# Reshaping a nanobody against a Campylobacter toxin

We start with a nanobody that lays its CDR2 loop along a strand of its target, a RelE/ParE family toxin from a Campylobacter type II toxin-antitoxin system. Every structure and every shift in binding here is a computed prediction, untested by experiment.

The target: MNIILTEYFIESLGKIVDFIAKGSEARADKFADDVFAAIQSATFMPKKHRKNEFLGDENARDIIFKGYVITFCIKENELEVLEIFKENLPSFY

The starting nanobody: DVQLVESGGGLVQPGGSLRLSCAASGRISSNTVMGWFRQAPGKEREFIGAIMWGGDIKYYAVSEKGRFTISRDNSKNTLYLQMNSLRPEDTAVYYCAAQDGALFTSDESEYDYWGQGTLVTVSS

Computed backbone of the complex, before any changes:
């Protein structure tokens, strides 16, 4: 199963990583590594993850990771990663 | 240091397919992001897509229409670009590039290591 990142996910991740890096570049690097590891793990049984209630697409799922939500869409032979955001905060931060 | 050598370029007819290879040597971690770029005559270098070496995680340029697929072979330390349904406008020098880090980006200035390029010509 192929994992495809969208530009919006990359931008969203970049903002979070930049914020963490202000406090610790090491934590930012580890955070990014952990995000990609969680995404790779989702290729195993991707439909067991929480349905995303906001997209109206039955193939959209969420990975919950350290208070963050990583939203992905299951396609024929692809897992498309759409965004990452902090749960309980406005998505623009 | 990372050393990259592209190969597999050549002359191909419109509608044809070609697979480019990028042999990588040196210190490459599983988190290393590698990318494919191309430069057509008279144009700026253009991002095609990127892949994380260890995880098979990919990002393609927004303009990419699904004709190109990036892959890798761990046993040969080789990155591939599979190009299908080739058109004359795909004529370019194709470059493989690598970062020191794990930043998925289309910004060529973020890539630290570059190959010499391999020429692809799509013509009758």

Numbering runs sequentially along each chain, without an antibody scheme. The binder's K58 pairs its backbone with target I3 and L5, hydrogen-bonds to N2 and leans on I4, as does framework Y60. Binder M52, I57, Y59 and F104 gather around a hydrophobic patch formed by target L5, I10 and F36. On the target's helices, D33 hydrogen-bonds with binder N31, and Q40 with the backbone of binder G55.

Each variant is built from, and compared with, the best design so far, the incumbent.

## N31R, M52I and G55L

Our first variant combines N31R, M52I and G55L, and it ranks far lower. The original residues contact target D33, F36 and Q40, respectively, whereas the variant cannot be placed reliably. Leucine may crowd a spot where glycine fits, but we cannot separate the changes.

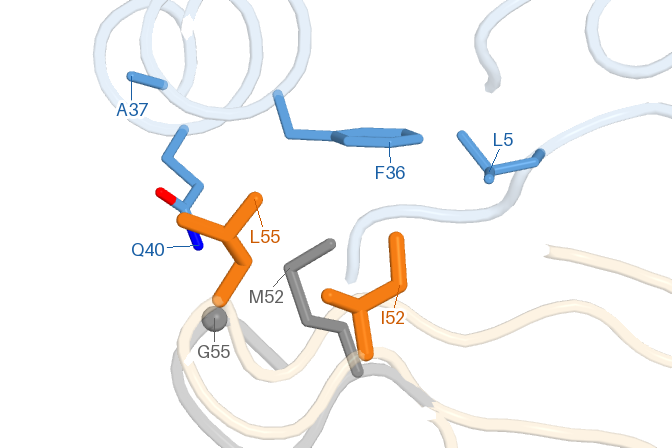
M52I and G55L, overlaid on the earlier pose near target L5, F36, A37 and Q40, with old side chains gray, new ones orange and target residues blue. The close-ups each come from a single predicted structure, whose polar contacts are dashed; the text goes by what most predictions agree on, which may be fewer bonds.

## K58F

With K58F, the nanobody is predicted to bind more tightly. Backbone pairing with target I3 and L5 survives, and the ring lies against N2 and I4. The hydrogen bond to N2 goes, as does binder Y60's contact with I4. A broad ring plausibly covers this strand better than a flexible, charged lysine. This becomes the incumbent.

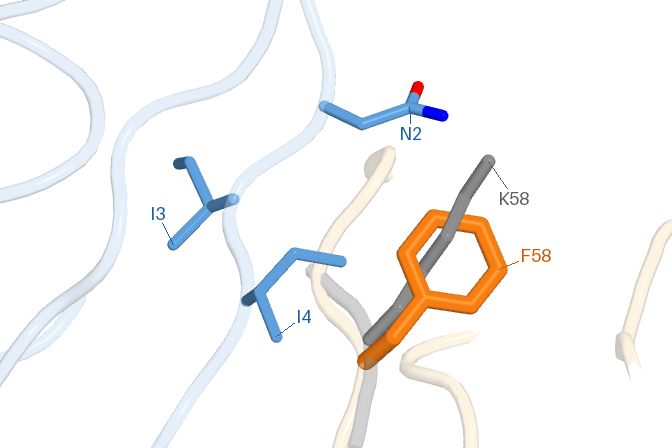
K58F beside target N2, I3 and I4.

## Y59G, L103F and F104L

The predicted effect of Y59G, L103F and F104L is strongly negative. Binder F103 finds new contacts with target L13, G14, V17, A32 and F36. But G59 only grazes L5 and I10, where tyrosine sits firmly, and L104 no longer reaches F36. The new surface apparently cannot make up for removing aromatic rings from the central patch.

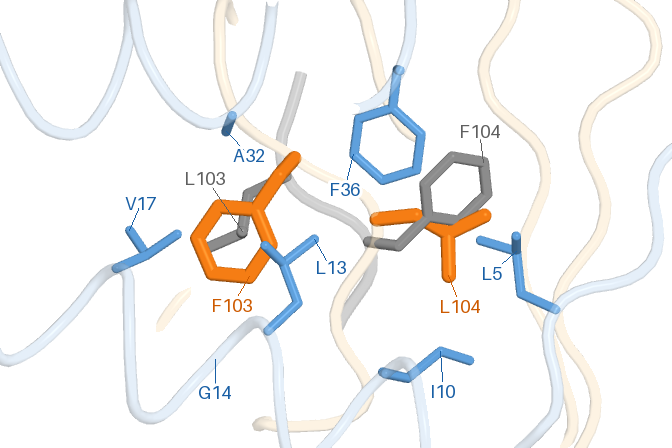
F104L and L103F among target L5, I10, L13, G14, V17, A32 and F36.

## D56W

D56W alone ranks far lower. In the incumbent, binder D56 rests against target N2 and shares a backbone hydrogen bond with I3. With tryptophan, no dependable binding arrangement emerges, perhaps because so bulky a residue disturbs this end of the strand pairing.

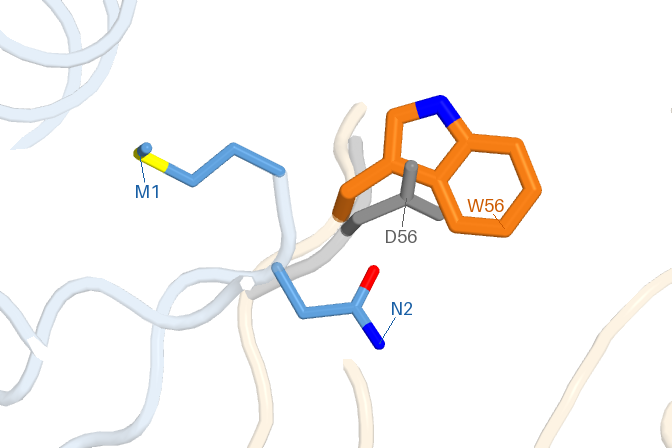
D56W next to target M1 and N2.

## D56Q

D56Q leaves the ranking essentially unchanged. Glutamine gives up the contact with target N2 but keeps the backbone bond to I3, which suggests that the negative charge is dispensable here. The incumbent keeps D56.

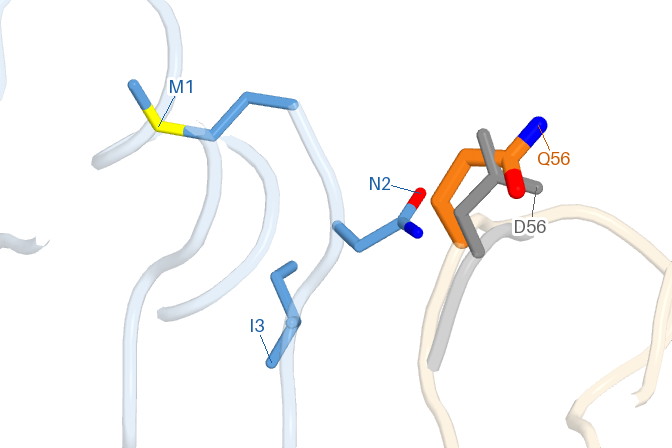
D56Q with target M1, N2 and I3.

## D56Q, L103D and F104N

Combine D56Q with L103D and F104N, and the nanobody is predicted to bind much more weakly. Its position on the target becomes uncertain. Since D56Q alone is neutral, suspicion falls on CDR3. Binder L103 has no consistent contact, but F104 covers target L5, I10 and F36, a greasy surface that should suit asparagine poorly.

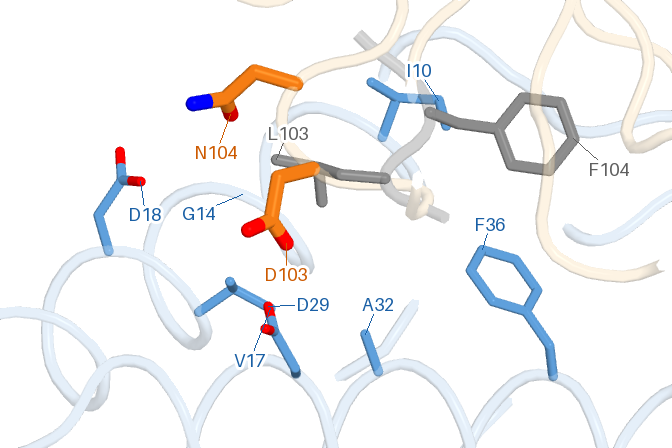
F104N and L103D, overlaid on the earlier pose near target I10, G14, V17, D18, D29, A32 and F36.

## F58K and D107S

The variant carrying F58K and D107S ranks lower. Lysine retains the backbone pairing and the contact with target I4, but loses N2. Binder position 107 makes no lasting contact with either residue. Given the earlier K58F result, removing the ring is the likely cost.

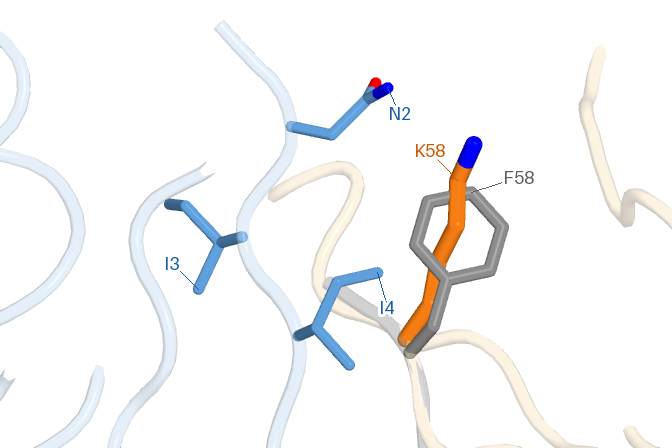
F58K beside target N2, I3 and I4.

## D56N and F104W

For D56N with F104W, the predicted effect is positive. Binder N56 keeps its backbone bond to target I3 and adds hydrogen bonds to Q40 and the backbone of M1. W104 covers L5, I10 and F36, as phenylalanine does, while binder M52 and I57 let go of F36. The larger ring may fill the patch better, though either change could supply the gain. Both enter the incumbent.

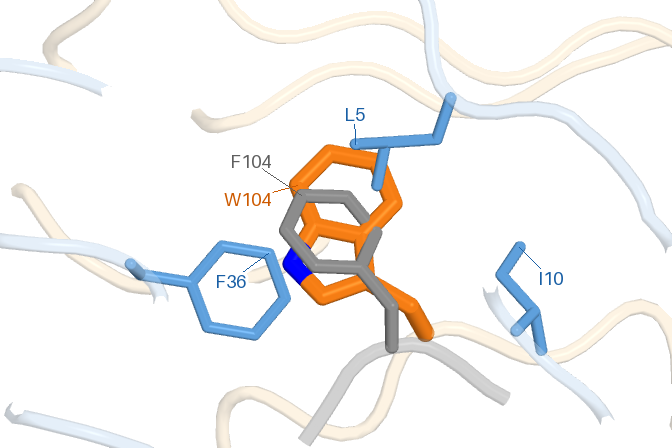
F104W against target L5, I10 and F36.

## G101S

G101S, in CDR3, ranks far lower. Neither residue engages the target consistently. Elsewhere, binder N56 loses its bonds to target M1 and Q40, and binder M52 regains F36. These contacts hardly explain so large a drop; glycine may permit a loop shape that serine resists.

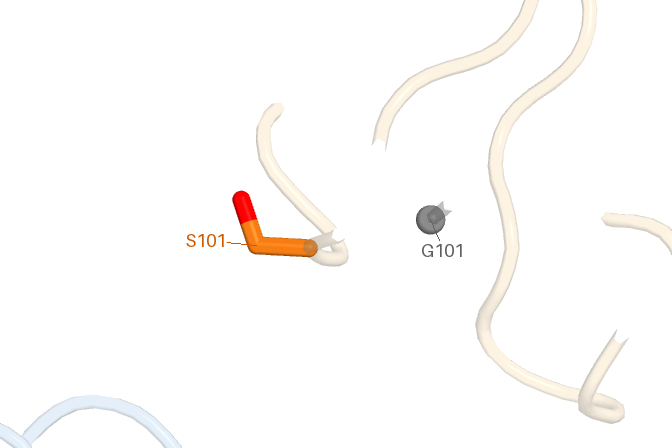
G101S, with no target residue close enough to draw.

## A102P

With A102P, the nanobody is predicted to bind more weakly. Alanine has no regular partner, and proline merely brushes target D33. Binder N56 again loses its bonds to M1 and Q40. Proline may restrict CDR3 unhelpfully while adding little surface.

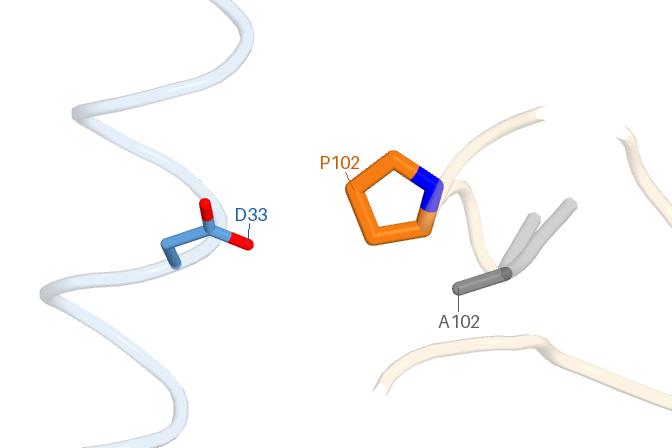
A102P near target D33.

## N31S, T32D and A102P

Together, N31S, T32D and A102P have a negative predicted effect. None of these positions holds the target in the incumbent. Now P102 settles against target D29, A32 and D33, S31 skims D33, and D32 stays unengaged. Binder I57 and L103 pick up target F36 and V17, respectively. However, binder K65 loses a salt bridge to target E80, and N56 its bonds to M1 and Q40. New contacts do not guarantee a higher rank.

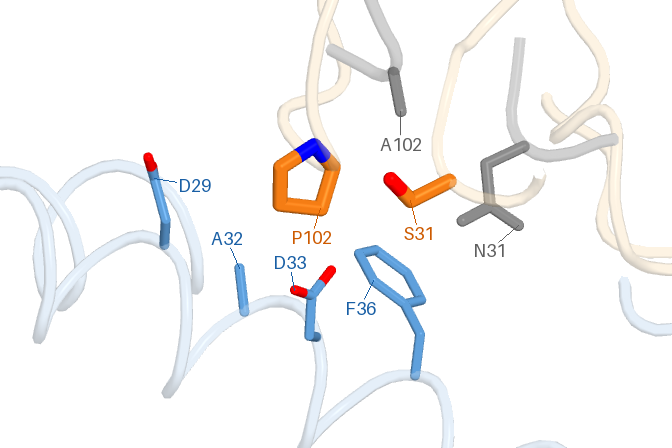
A102P and N31S with target D29, A32, D33 and F36.

## N31S and A102P

N31S and A102P, without the change at 32, also rank lower than the incumbent. P102 meets target A32, and S31 again skims D33. The gains and losses elsewhere recur, with binder M52 also reaching F36. So the drop does not require T32D, and the shared proline is the simplest explanation.

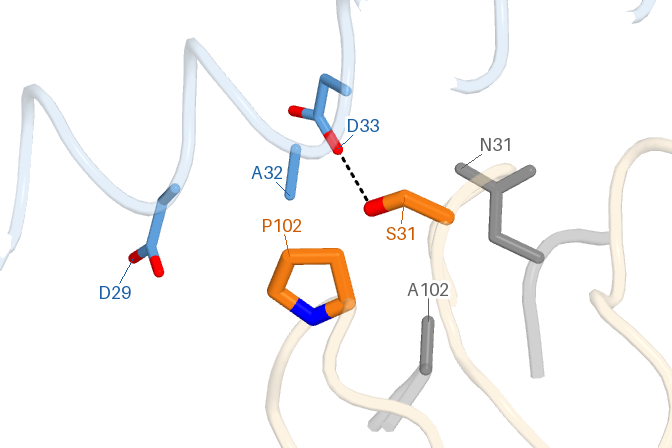
A102P and N31S with target D29, A32 and D33.

## N56L and Y59V

Pair N56L with Y59V, and predicted binding is much weaker. No trustworthy placement remains. Leucine lacks the amide that asparagine offers near target M1 and Q40, and valine is probably too short to span L5, E7 and I10 as tyrosine does. Either change could be responsible.

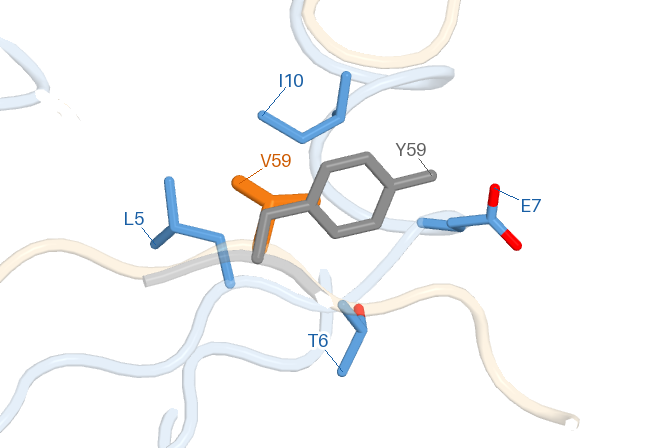
Y59V beside target L5, T6, E7 and I10.

## F58V and Y59W

F58V with Y59W ranks far lower. In the incumbent, these neighbours cover target N2 and I4 on one side, and L5, E7 and I10 on the other. The variant's geometry is too uncertain to read contacts from. Losing the ring at 58 is a plausible cause, but this pair cannot tell us what W59 does alone.

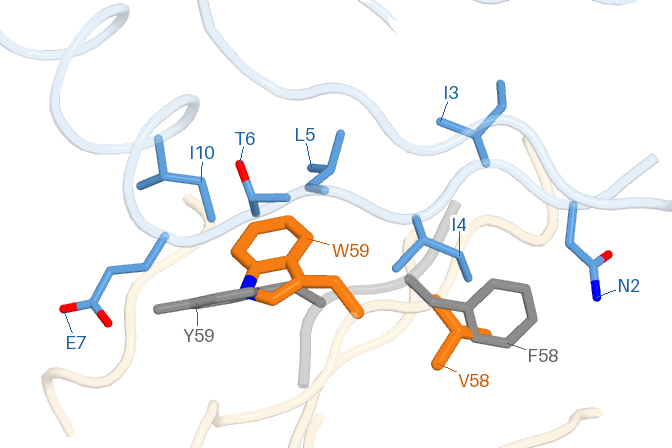
Y59W and F58V, overlaid on the earlier pose along target N2 through E7 and I10.

## F58T and W104F

The predicted effect of F58T with W104F is strongly negative. Threonine preserves the strand pairing and adds a hydrogen bond to the backbone of target I3, but leaves N2 and I4 uncovered. F104 meets the same residues as tryptophan. Binder N31 regains target D33, and M52 and I57 regain F36, while the polar links to target M1, Q40 and E80 disappear. Reduced aromatic surface may be the cost, at either position or both.

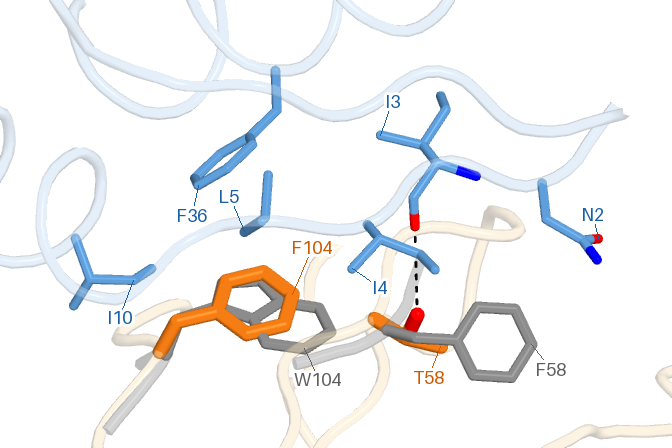
F58T and W104F with target N2, I3, I4, L5, I10 and F36.

## S29R, G55A and Y59W

The variant with S29R, G55A and Y59W ranks higher, and all three changes join the incumbent. W59 lies against target L5 and I10, giving up E7. A55 lightly touches Q40, and position 29 still has no stable partner. Binder N31 bonds to target D33 again, and M52 and I57 return to F36.

Tryptophan may suit the hydrophobic patch, but no change is isolated here. Notice that the links to target M1, Q40 and E80 from binder N56 and K65 vanish here too, so their loss alone is a poor explanation for the earlier drops.

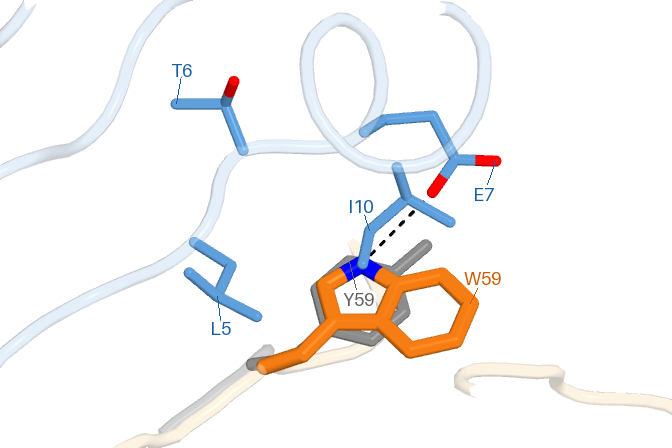
Y59W beside target L5, T6, E7 and I10.

## N31D, N56K and F58L

With N31D, N56K and F58L, the nanobody is predicted to bind far more weakly. It finds no convincing position. Aspartate would face target D33 with a like charge where N31 forms a hydrogen bond. Lysine brings a long, charged chain beside N2, and leucine removes the ring over N2 and I4. Any of these could contribute.

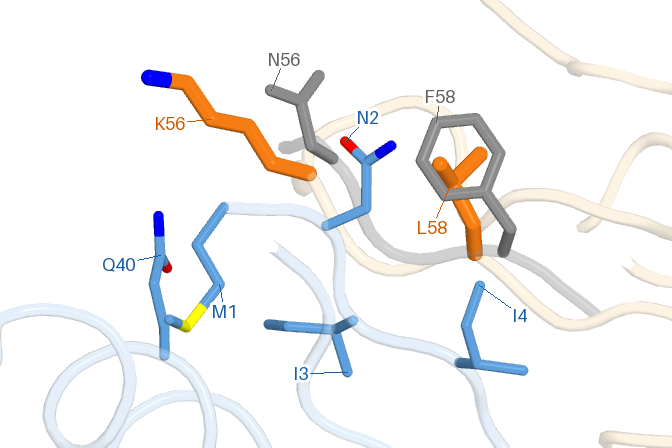
F58L and N56K with target M1, N2, I3, I4 and Q40.

## M52K

M52K ranks lower. Methionine sits against target F36, whereas lysine scarcely reaches it, and binder N31 loses its bond to D33. A charged tip is probably a poor substitute for methionine beside an aromatic ring.

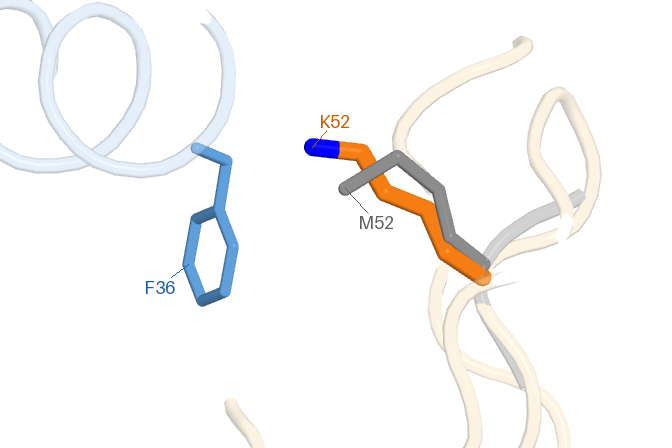
M52K next to target F36.

## The resulting design

The best design overall carries S29R, G55A, D56N, K58F, Y59W and F104W. It ranks far higher than the start, and its interface is predicted with confidence.

Its sequence: DVQLVESGGGLVQPGGSLRLSCAASGRIRSNTVMGWFRQAPGKEREFIGAIMWGANIFWYAVSEKGRFTISRDNSKNTLYLQMNSLRPEDTAVYYCAAQDGALWTSDESEYDYWGQGTLVTVSS

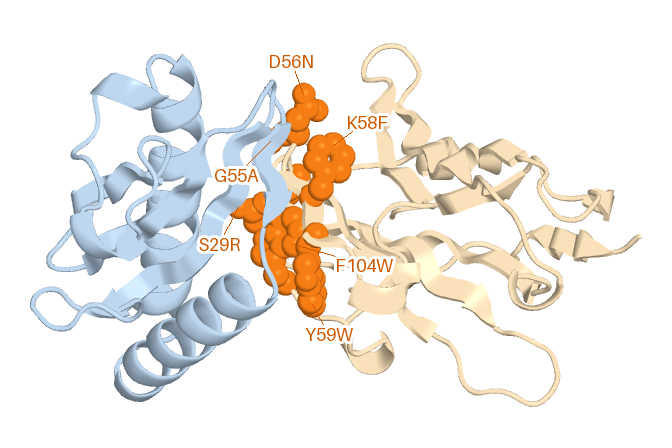
The whole final complex, with the target pale blue, the binder pale orange and side chains that differ from the start as orange spheres.

## What this target wants

The predictions favor a CDR2 that pairs its backbone with target I3 and L5 through binder positions 56 and 58. The clearest side-chain preference is phenylalanine at 58, lying over target N2 and I4. At 56, modest polar residues such as asparagine, aspartate or glutamine are accommodated.

Around target L5, I10 and F36, they favor generous hydrophobic cover from binder M52, I57 and aromatic rings at 59 and 104. The best design has tryptophan at both, though each arrives alongside other changes. At the edge, binder N31 offers target D33 a neutral hydrogen-bond partner.

They disfavor tryptophan at 56, lysine at 52, and variants that strip the rings from 58, 59 or 104. They also favor keeping G101 and A102, where serine and proline, respectively, lower the rank even though the original residues have no steady hold on the target.